# Mutating a minibinder against a PC4 C-terminal domain-containing protein

The target was the transcriptional coactivator p15 (PC4) C-terminal domain-containing protein from Posidoniimonas corsicana.

Target sequence: MTNSTTKNAPVDRVRLGRISAAIWKQTAGDGKTFYNFTIERSYKDEAGNYQSAASFSLGDALVVAKLANLVDTRIRKLMDAEYAASRSDEEYGDAE

Starting binder sequence: QFSFMYQVYRRNILSAERYNKRHPSKKLTKLIAKAKAALKNFDALAKENGIGADELDDAIEKRLSKAAAKKYFQGDDDVESALDDIKRFIAQ

Predicted structure:
């Protein structure tokens, strides 16, 4: 059984039609953080309930590609913001 | 100027038309006509609300009124439903 808590909300979500990407911030066992993402489509099952799936058809391919490209941009922005914040924390007061 | 989702939907309809040319069906012709009508309505809603190629659903929801956004996303869902009917027909 993993001891990772996977119930936290995604830090960002990008949606196009019935397909969405979710960006997650995770903490590894050494305390280091990293990002991953999921892409899912919603669909209506035979009973009329909405479900999610991670398999796609040809008609979904360009949407998945667009979402993956947007995810790359958004994760890099998140990482850049974290780097900038860490540099601010490292400055010494006598150099201000 | 056409939204990104319009371009996706148009391409999927063209694929259905190509299939119908190779395997003619009166039922598929009617399903394609329904999808084209839904797409025309969706495009009109996108243009009415100034929705271009790069605007994402979250941004649309934030800047449009609740009523306008609901109408736009219903138009989107109508295209998706029409394409689902085509997909099921071809897969049989």
């Amino acid at each position: 059984m993993t001891n990772s808590t996977t119930k936290n909300a995604p830090v960002d979500r990008v949606r196009l039609g019935r397909i969405s990407a979710a960006i997650w911030k995770q903490t590894a066992g050494d305390g280091k953080t990293f990002y991953n993402f999921t892409i899912e489509r919603s669909y209506k099952d035979e009973a009329g309930n909405y479900q999610s799936a991670a398999s796609f058809s040809l008609g979904d391919a360009l949407v998945v590609a667009k979402l993956a490209n947007l995810v790359d941009t958004r994760i890099r922005k998140l990482m850049d913001a974290e780097y900038a914040a860490s540099r601010s924390d490292e400055e010494y007061g006598d150099a201000e | 100027q056409f939204s990104f989702m319009y371009q996706v939907y148009r391409r999927n309809i063209l694929s259905a038309e190509r299939y119908n040319k190779r395997h003619p069906s009166k039922k598929l012709t009617k399903l394609i006509a329904k999808a084209k009508a839904a797409l025309k309505n969706f495009d009109a809603l996108a243009k009415e609300n100034g929705i271009g190629a790069d605007e994402l659903d979250d941004a649309i929801e934030k800047r449009l009124s609740k009523a306008a956004a609901k109408k736009y996303f219903q138009g989107d869902d109508d295209v998706e439903s029409a394409l689902d009917d085509i997909k099921r027909f071809i897969a049989q």

All structures and effects on binding described here were predicted by computation, and none was measured in a laboratory.

1. The first candidate, D76E/D84E, was predicted to boost binding. In the binder's fourth helix, Asp76 had only grazed target Gly17, whereas the longer Glu76 formed a salt bridge with target Arg15. Glu84 gave up the bridge that Asp84 had made to target Arg18, while binder Asp58 gained one to target Arg74. The new pairings may have outweighed the loss, although neither mutation was tested alone. This candidate became the parent sequence.

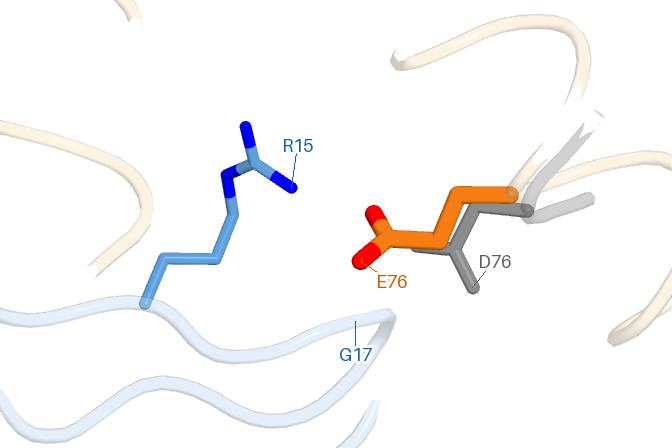
D76E near target Arg15 and Gly17, with the old side chain in gray, the new one in orange and target residues in blue. Each close-up shows one of several predicted models, with close polar atoms joined by dashes; the text counts only contacts that most of the models share.

2. With S81D, the modelled interaction got stronger. Ser81, in the same helix, had offered a hydrogen bond to target Arg18; Asp81 formed salt bridges with both Arg18 and target Lys44. A carboxylate probably suited these neighboring positive charges better than a neutral hydroxyl. The mutation was added to the parent sequence.

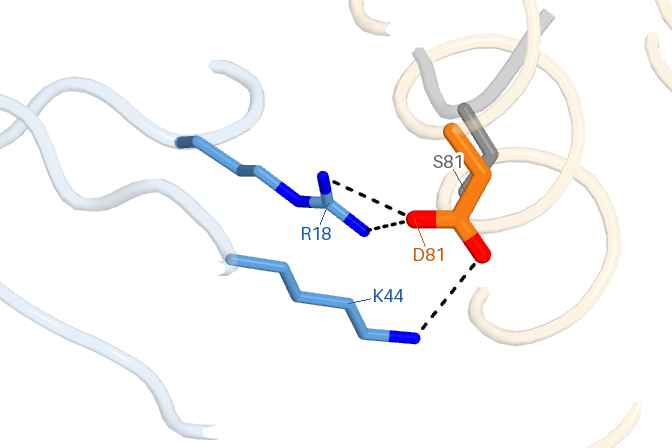
S81D with target Arg18 and Lys44.

3. G75A left predicted binding essentially unchanged. Alanine generally favors a helix more than glycine does, but neither made lasting contact with the target from this position in the fourth helix. The parent sequence was kept.

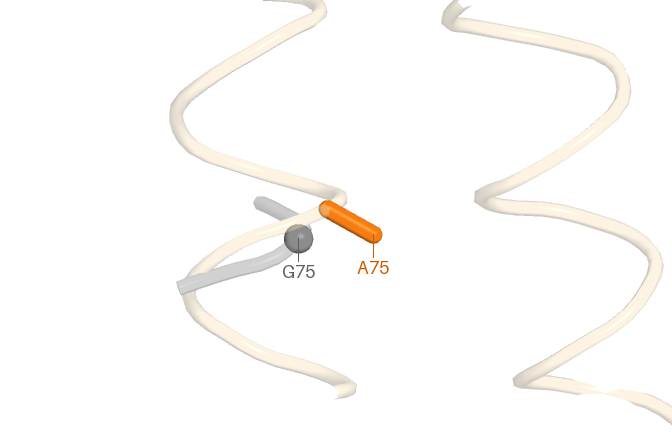
G75A, with no target residue near enough to be drawn.

4. F4Q/M5I was predicted to diminish binding sharply. In the binder's first helix, Phe4 had rested against target Leu16, Leu62, Val63 and Lys66, but polar Gln4 retained only Lys66. Met5 had packed against Leu16 and Val63, which the shorter, branched Ile5 merely brushed. Poorer coverage of this hydrophobic patch was the likely cost, and both mutations were discarded.

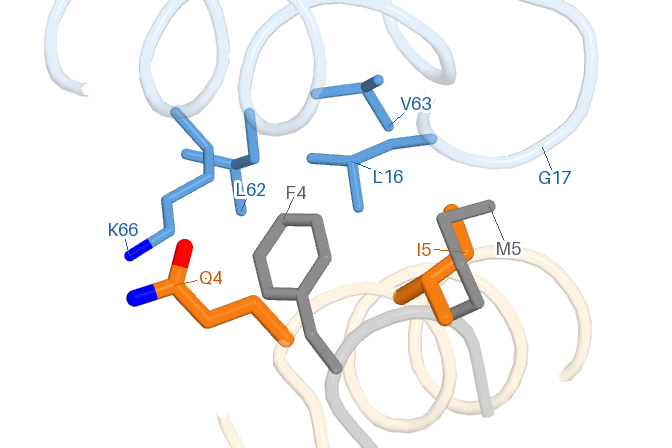
F4Q/M5I with target Leu16, Gly17, Leu62, Val63 and Lys66.

5. D57A made no appreciable difference to the modelled interaction. Asp57, in the binder's third helix, had formed a salt bridge with target Arg15, and Ala57 scarcely reached that residue. The bridge therefore appeared dispensable, perhaps because binder Glu76 also paired with Arg15. The parent sequence stayed as it was.

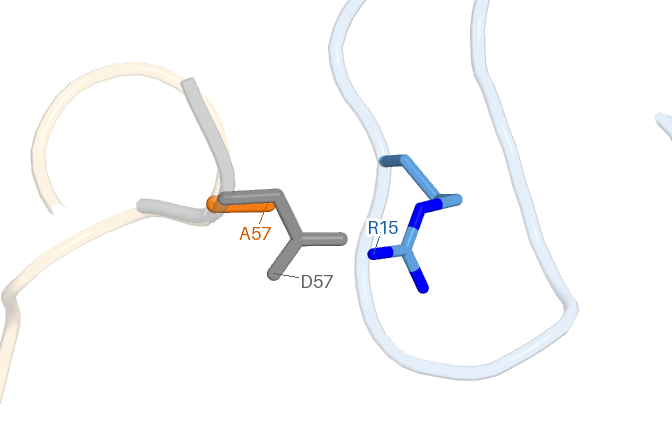
D57A with target Arg15.

6. Combining L56P/D57A strengthened the modelled interaction. In the loop before the binder's third helix, Leu56 had contacted target Leu70, whereas Pro56 lay against target Val14. Ala57 again lacked the salt bridge, but now packed against target Arg15 and formed a backbone-to-backbone hydrogen bond with it. Since D57A alone had been neutral, the gain seemed to require proline, which may have held the backbone in a shape suited to the target strand. Both mutations entered the parent sequence.

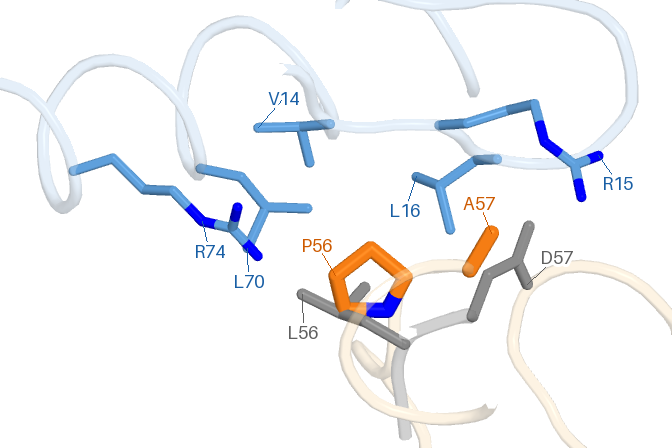
L56P/D57A with target Val14, Arg15, Leu16, Leu70 and Arg74.

7. For D77E/E84I, the modelled interaction got weaker. Asp77, in the binder's fourth helix, had formed salt bridges with target Arg18 and Lys44 and a hydrogen bond with target Tyr50. Glu77 kept only the Arg18 bridge, and binder Asp81 also lost its bridge to Lys44. Ile84 just skimmed Arg18, where Glu84 had made no stable contact. The results suggested that length mattered at position 77 as well as charge, though Ile84 may have contributed. The candidate was dropped.

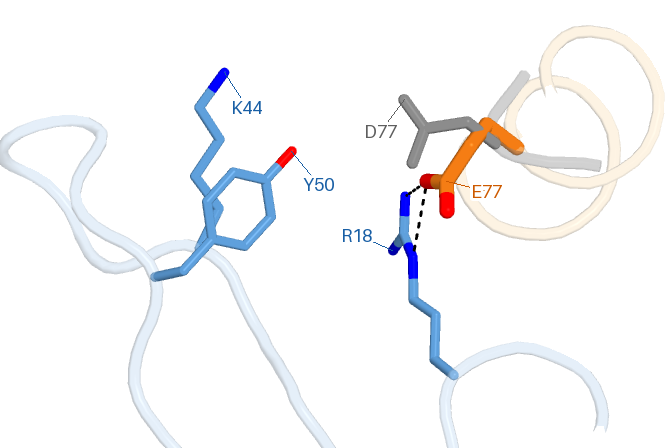
D77E with target Arg18, Lys44 and Tyr50.

8. A large fall in predicted binding followed D58G/D77W. Gly58 removed the salt bridge from the binder's third helix to target Arg74, along with a potentially repulsive approach to target Asp12. Bulky, uncharged Trp77 leaned on target Arg18 without replacing the polar bonds of Asp77, and binder Asp81 lost its bridges too. Binder Glu80 and Glu84 paired with Arg18 instead, apparently without compensating. The parent sequence was retained.

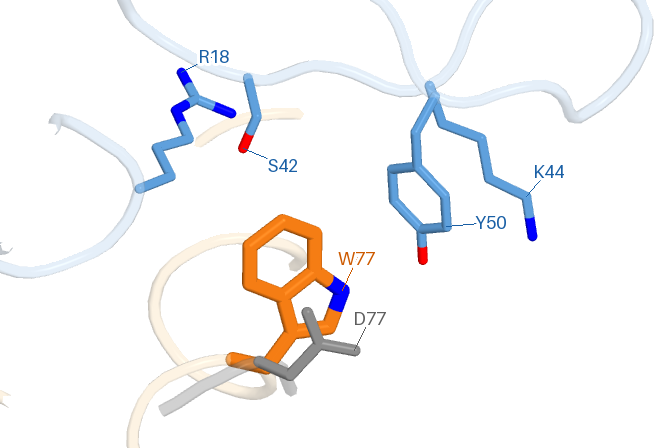
D77W with target Arg18, Ser42, Lys44 and Tyr50.

9. D77S/E80V was also predicted to diminish binding greatly. Ser77 made only a hydrogen bond to target Arg18, leaving Lys44 and Tyr50 out of its reach. Val80 still touched Arg18 but could not reproduce the hydrogen bond from Glu80 to that residue's backbone. Binder Glu76 also lost its bridge to target Arg15. Removing acids that faced this basic surface probably explained the decline, and neither mutation was kept.

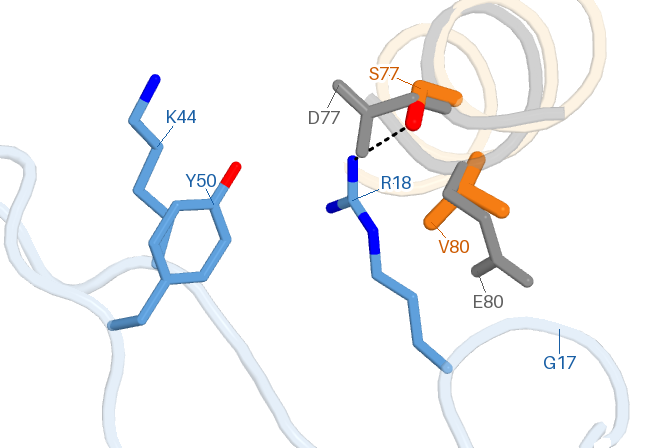
D77S/E80V with target Gly17, Arg18, Lys44 and Tyr50.

10. P56Y weakened the modelled interaction. Tyr56 preserved the loop's contact with target Val14, extended it to Leu16, Lys66 and Leu70, and hydrogen-bonded to Lys66. Elsewhere, however, binder Phe4 lost contact with target Leu62, Asp54 stopped packing against target Lys66, and Asp77 lost its bond to target Tyr50. The large ring may have gained its contacts at the expense of the surrounding fit. Pro56 remained in the parent sequence.

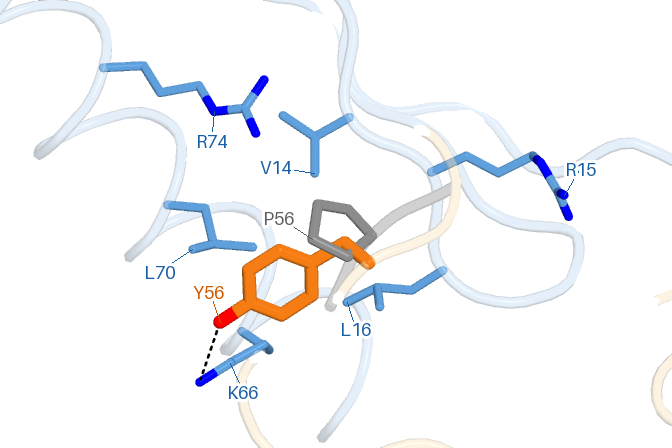
P56Y with target Val14, Arg15, Leu16, Lys66, Leu70 and Arg74.

11. Predicted binding declined with F4V/E80D. Val4 retained much of the packing of Phe4 but did not reach target Val63, and binder Arg11 lost contact with target Leu62. Asp80 exchanged a hydrogen bond to the backbone of target Arg18 for a salt bridge with its side chain. The smaller residue at position 4 may have filled the hydrophobic patch less well, but either mutation could have been responsible. The pair was set aside.

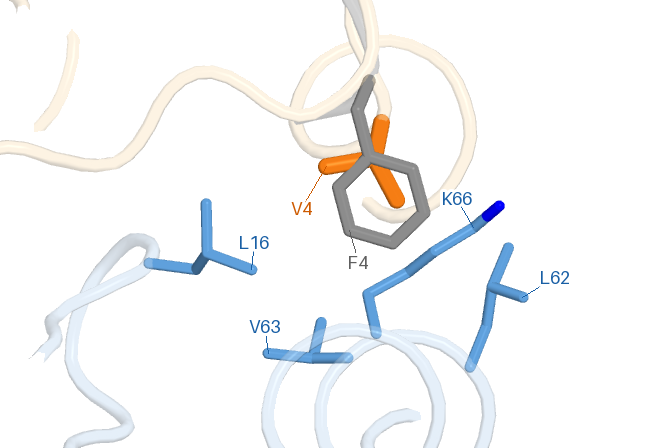
F4V with target Leu16, Leu62, Val63 and Lys66.

12. After F73M, the modelled interaction was about as strong as before. Both phenylalanine and methionine made only glancing contact with target Arg15 from the binder's fourth helix, suggesting that this position contributed little to the interface. The parent sequence was unchanged.

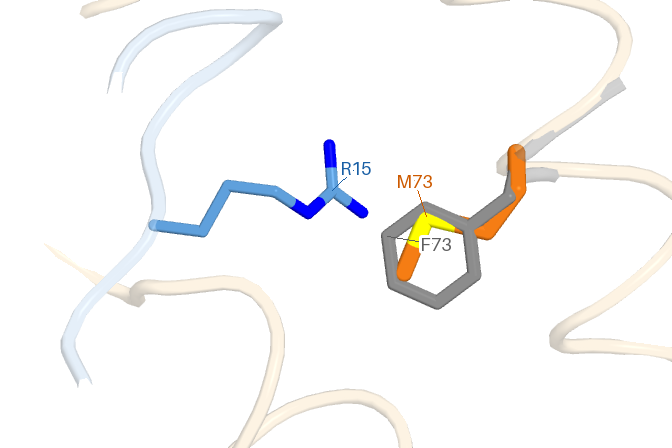
F73M with target Arg15.

13. The candidate D58Y/K87P had much weaker predicted binding. Tyr58 packed against target Val14 but gave up the salt bridge from Asp58 to target Arg74. Pro87 removed a like-charge approach between Lys87 and target Arg41, yet binder Arg88 then came near Arg41 and lost its hydrogen bond to the backbone of target Lys44. Proline lacks the amide hydrogen used in helical bonding and may have distorted the end of the fourth helix. Neither mutation was carried forward.

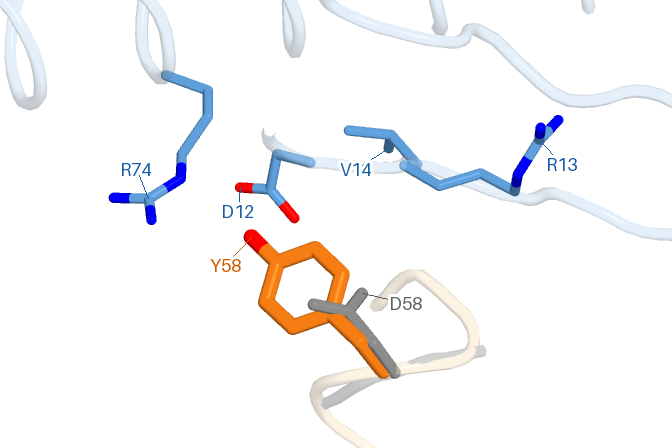
D58Y with target Asp12, Arg13, Val14 and Arg74.

14. With E76H/D81E, the modelled interaction got far weaker. His76 lost the salt bridge from Glu76 to target Arg15 and only brushed target Gly17. Glu81, although still acidic, hardly touched target Arg18 and made neither of the Asp81 bridges to Arg18 and Lys44. The likely explanation was a loss of charge at one site together with a misplaced charge at the other. The parent sequence stood.

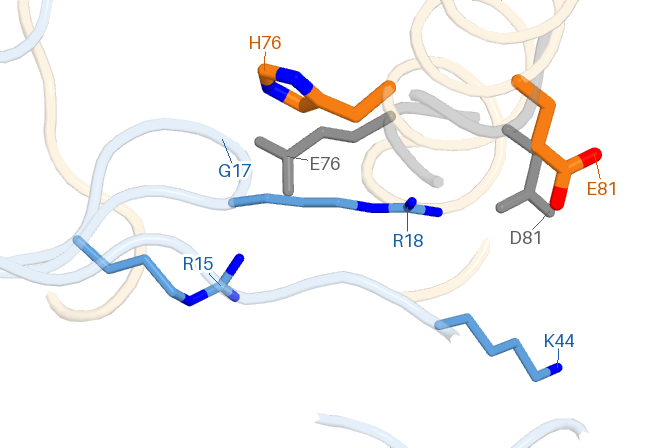
E76H/D81E with target Arg15, Gly17, Arg18 and Lys44.

15. P56S/A57L was predicted to diminish binding substantially. Ser56 made no persistent contact where Pro56 had met target Val14. Leu57 still packed against target Arg15, but the backbone hydrogen bond disappeared, as did the salt bridge from binder Asp54 to target Lys66. These losses suggested that the loop no longer sat properly against the target, and the candidate was rejected.

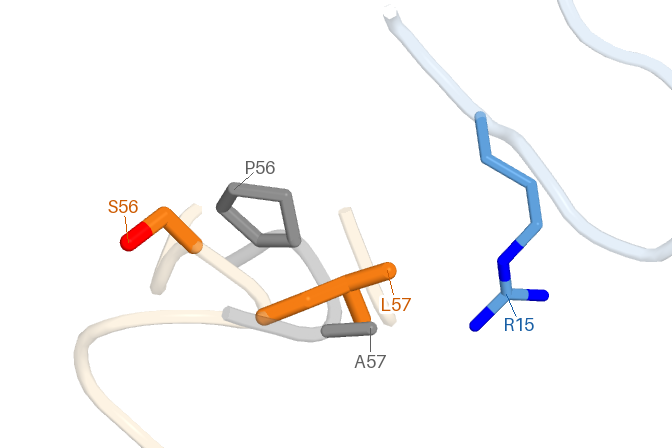
P56S/A57L with target Arg15, the old binder superimposed on the new pose.

16. P56D/A68V had little effect on predicted binding. Asp56 maintained contact with target Val14 and formed a salt bridge with target Arg74, while binder Asp58 lost its own bridge to that residue. Position 68, in the fourth helix, made no steady contact as alanine or valine. One acid seemed to have replaced another, and proline was evidently not the only workable residue at position 56. The parent sequence was kept.

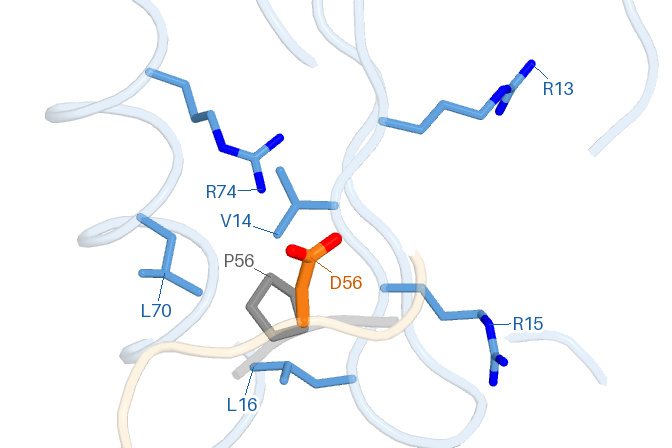
P56D with target Arg13, Val14, Arg15, Leu16, Leu70 and Arg74.

17. E55R/A57L was predicted to diminish binding. Arg55, like Glu55, only grazed target Leu16 from the loop, and Leu57 preserved both the packing and the backbone hydrogen bond of Ala57 with target Arg15. The mutated residues' own contacts thus did not explain the result. Indirect effects may have mattered, since binder Pro56 lost touch with target Val14 and Asp77 with target Tyr50. The mutations were not adopted.

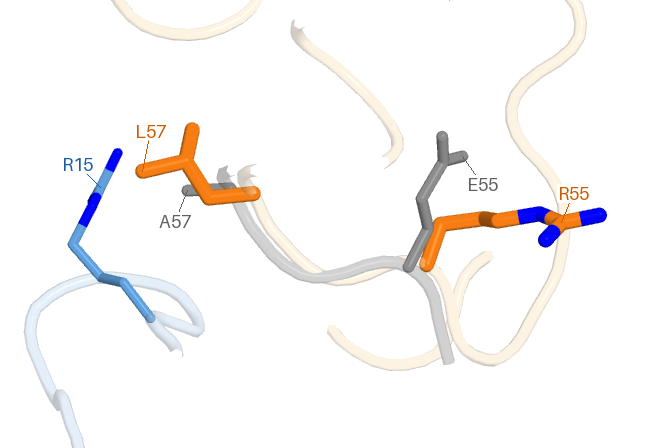
E55R/A57L with target Arg15.

18. D81S/R88F made the modelled interaction weaker. Restoring Ser81 replaced the salt bridges to target Arg18 and Lys44 with a hydrogen bond to Arg18, reversing the change in candidate 2. Phe88 found no stable contact where Arg88 had bonded to the Lys44 backbone. The lost charge at position 81 probably accounted for at least part of the decline, and the parent sequence was retained.

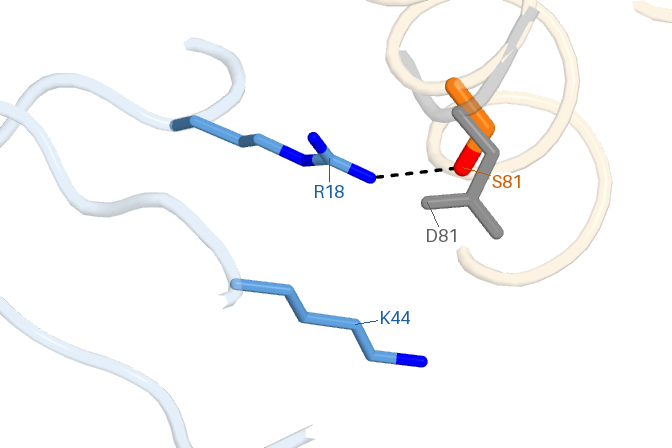
D81S with target Arg18 and Lys44.

The best design overall was candidate 6, which carried L56P/D57A/D76E/S81D/D84E. It was predicted to bind much more strongly than the starting binder, and its interface was modelled with confidence.

Final binder sequence: QFSFMYQVYRRNILSAERYNKRHPSKKLTKLIAKAKAALKNFDALAKENGIGADEPADAIEKRLSKAAAKKYFQGEDDVEDALEDIKRFIAQ

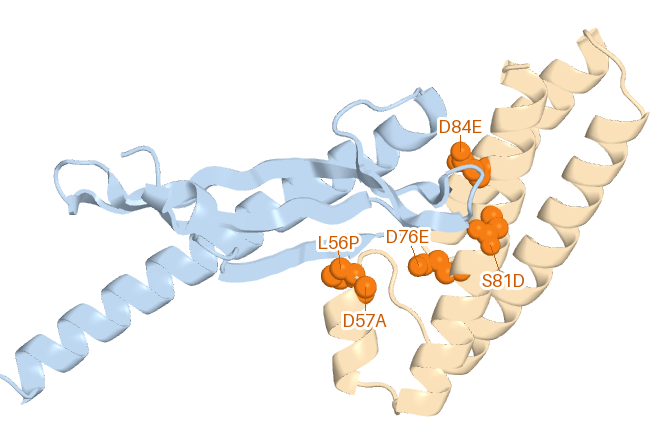
The final complex, with the target in pale blue, the binder in pale orange and the side chains that differ from the start as orange spheres.

For this target, the predictions favored a binder that combined hydrophobic packing with well-placed acids. In the binder's first helix, Phe4 and Met5, supported by Val8, covered the patch formed by target Leu16, Leu62 and Val63. In the middle of the chain, compact Pro56 and Ala57 fitted against target Val14 and Arg15, with Asp54 pairing with target Lys66 and an acid at position 58, or alternatively 56, with target Arg74. In the fourth helix, the preferred residues were glutamate at 76 for target Arg15, glutamate at 80 for the Arg18 backbone, and the shorter aspartate at 77 and 81 for Arg18 and Lys44.

The predictions weighed against a smaller or polar residue at binder position 4, tyrosine at 56, leucine at 57, proline at 87, and lengthening or neutralizing Asp77 or Asp81. Most of these preferences were inferred from paired mutations; the benefit of Asp81 over serine and the cost of Tyr56 were each seen in isolation.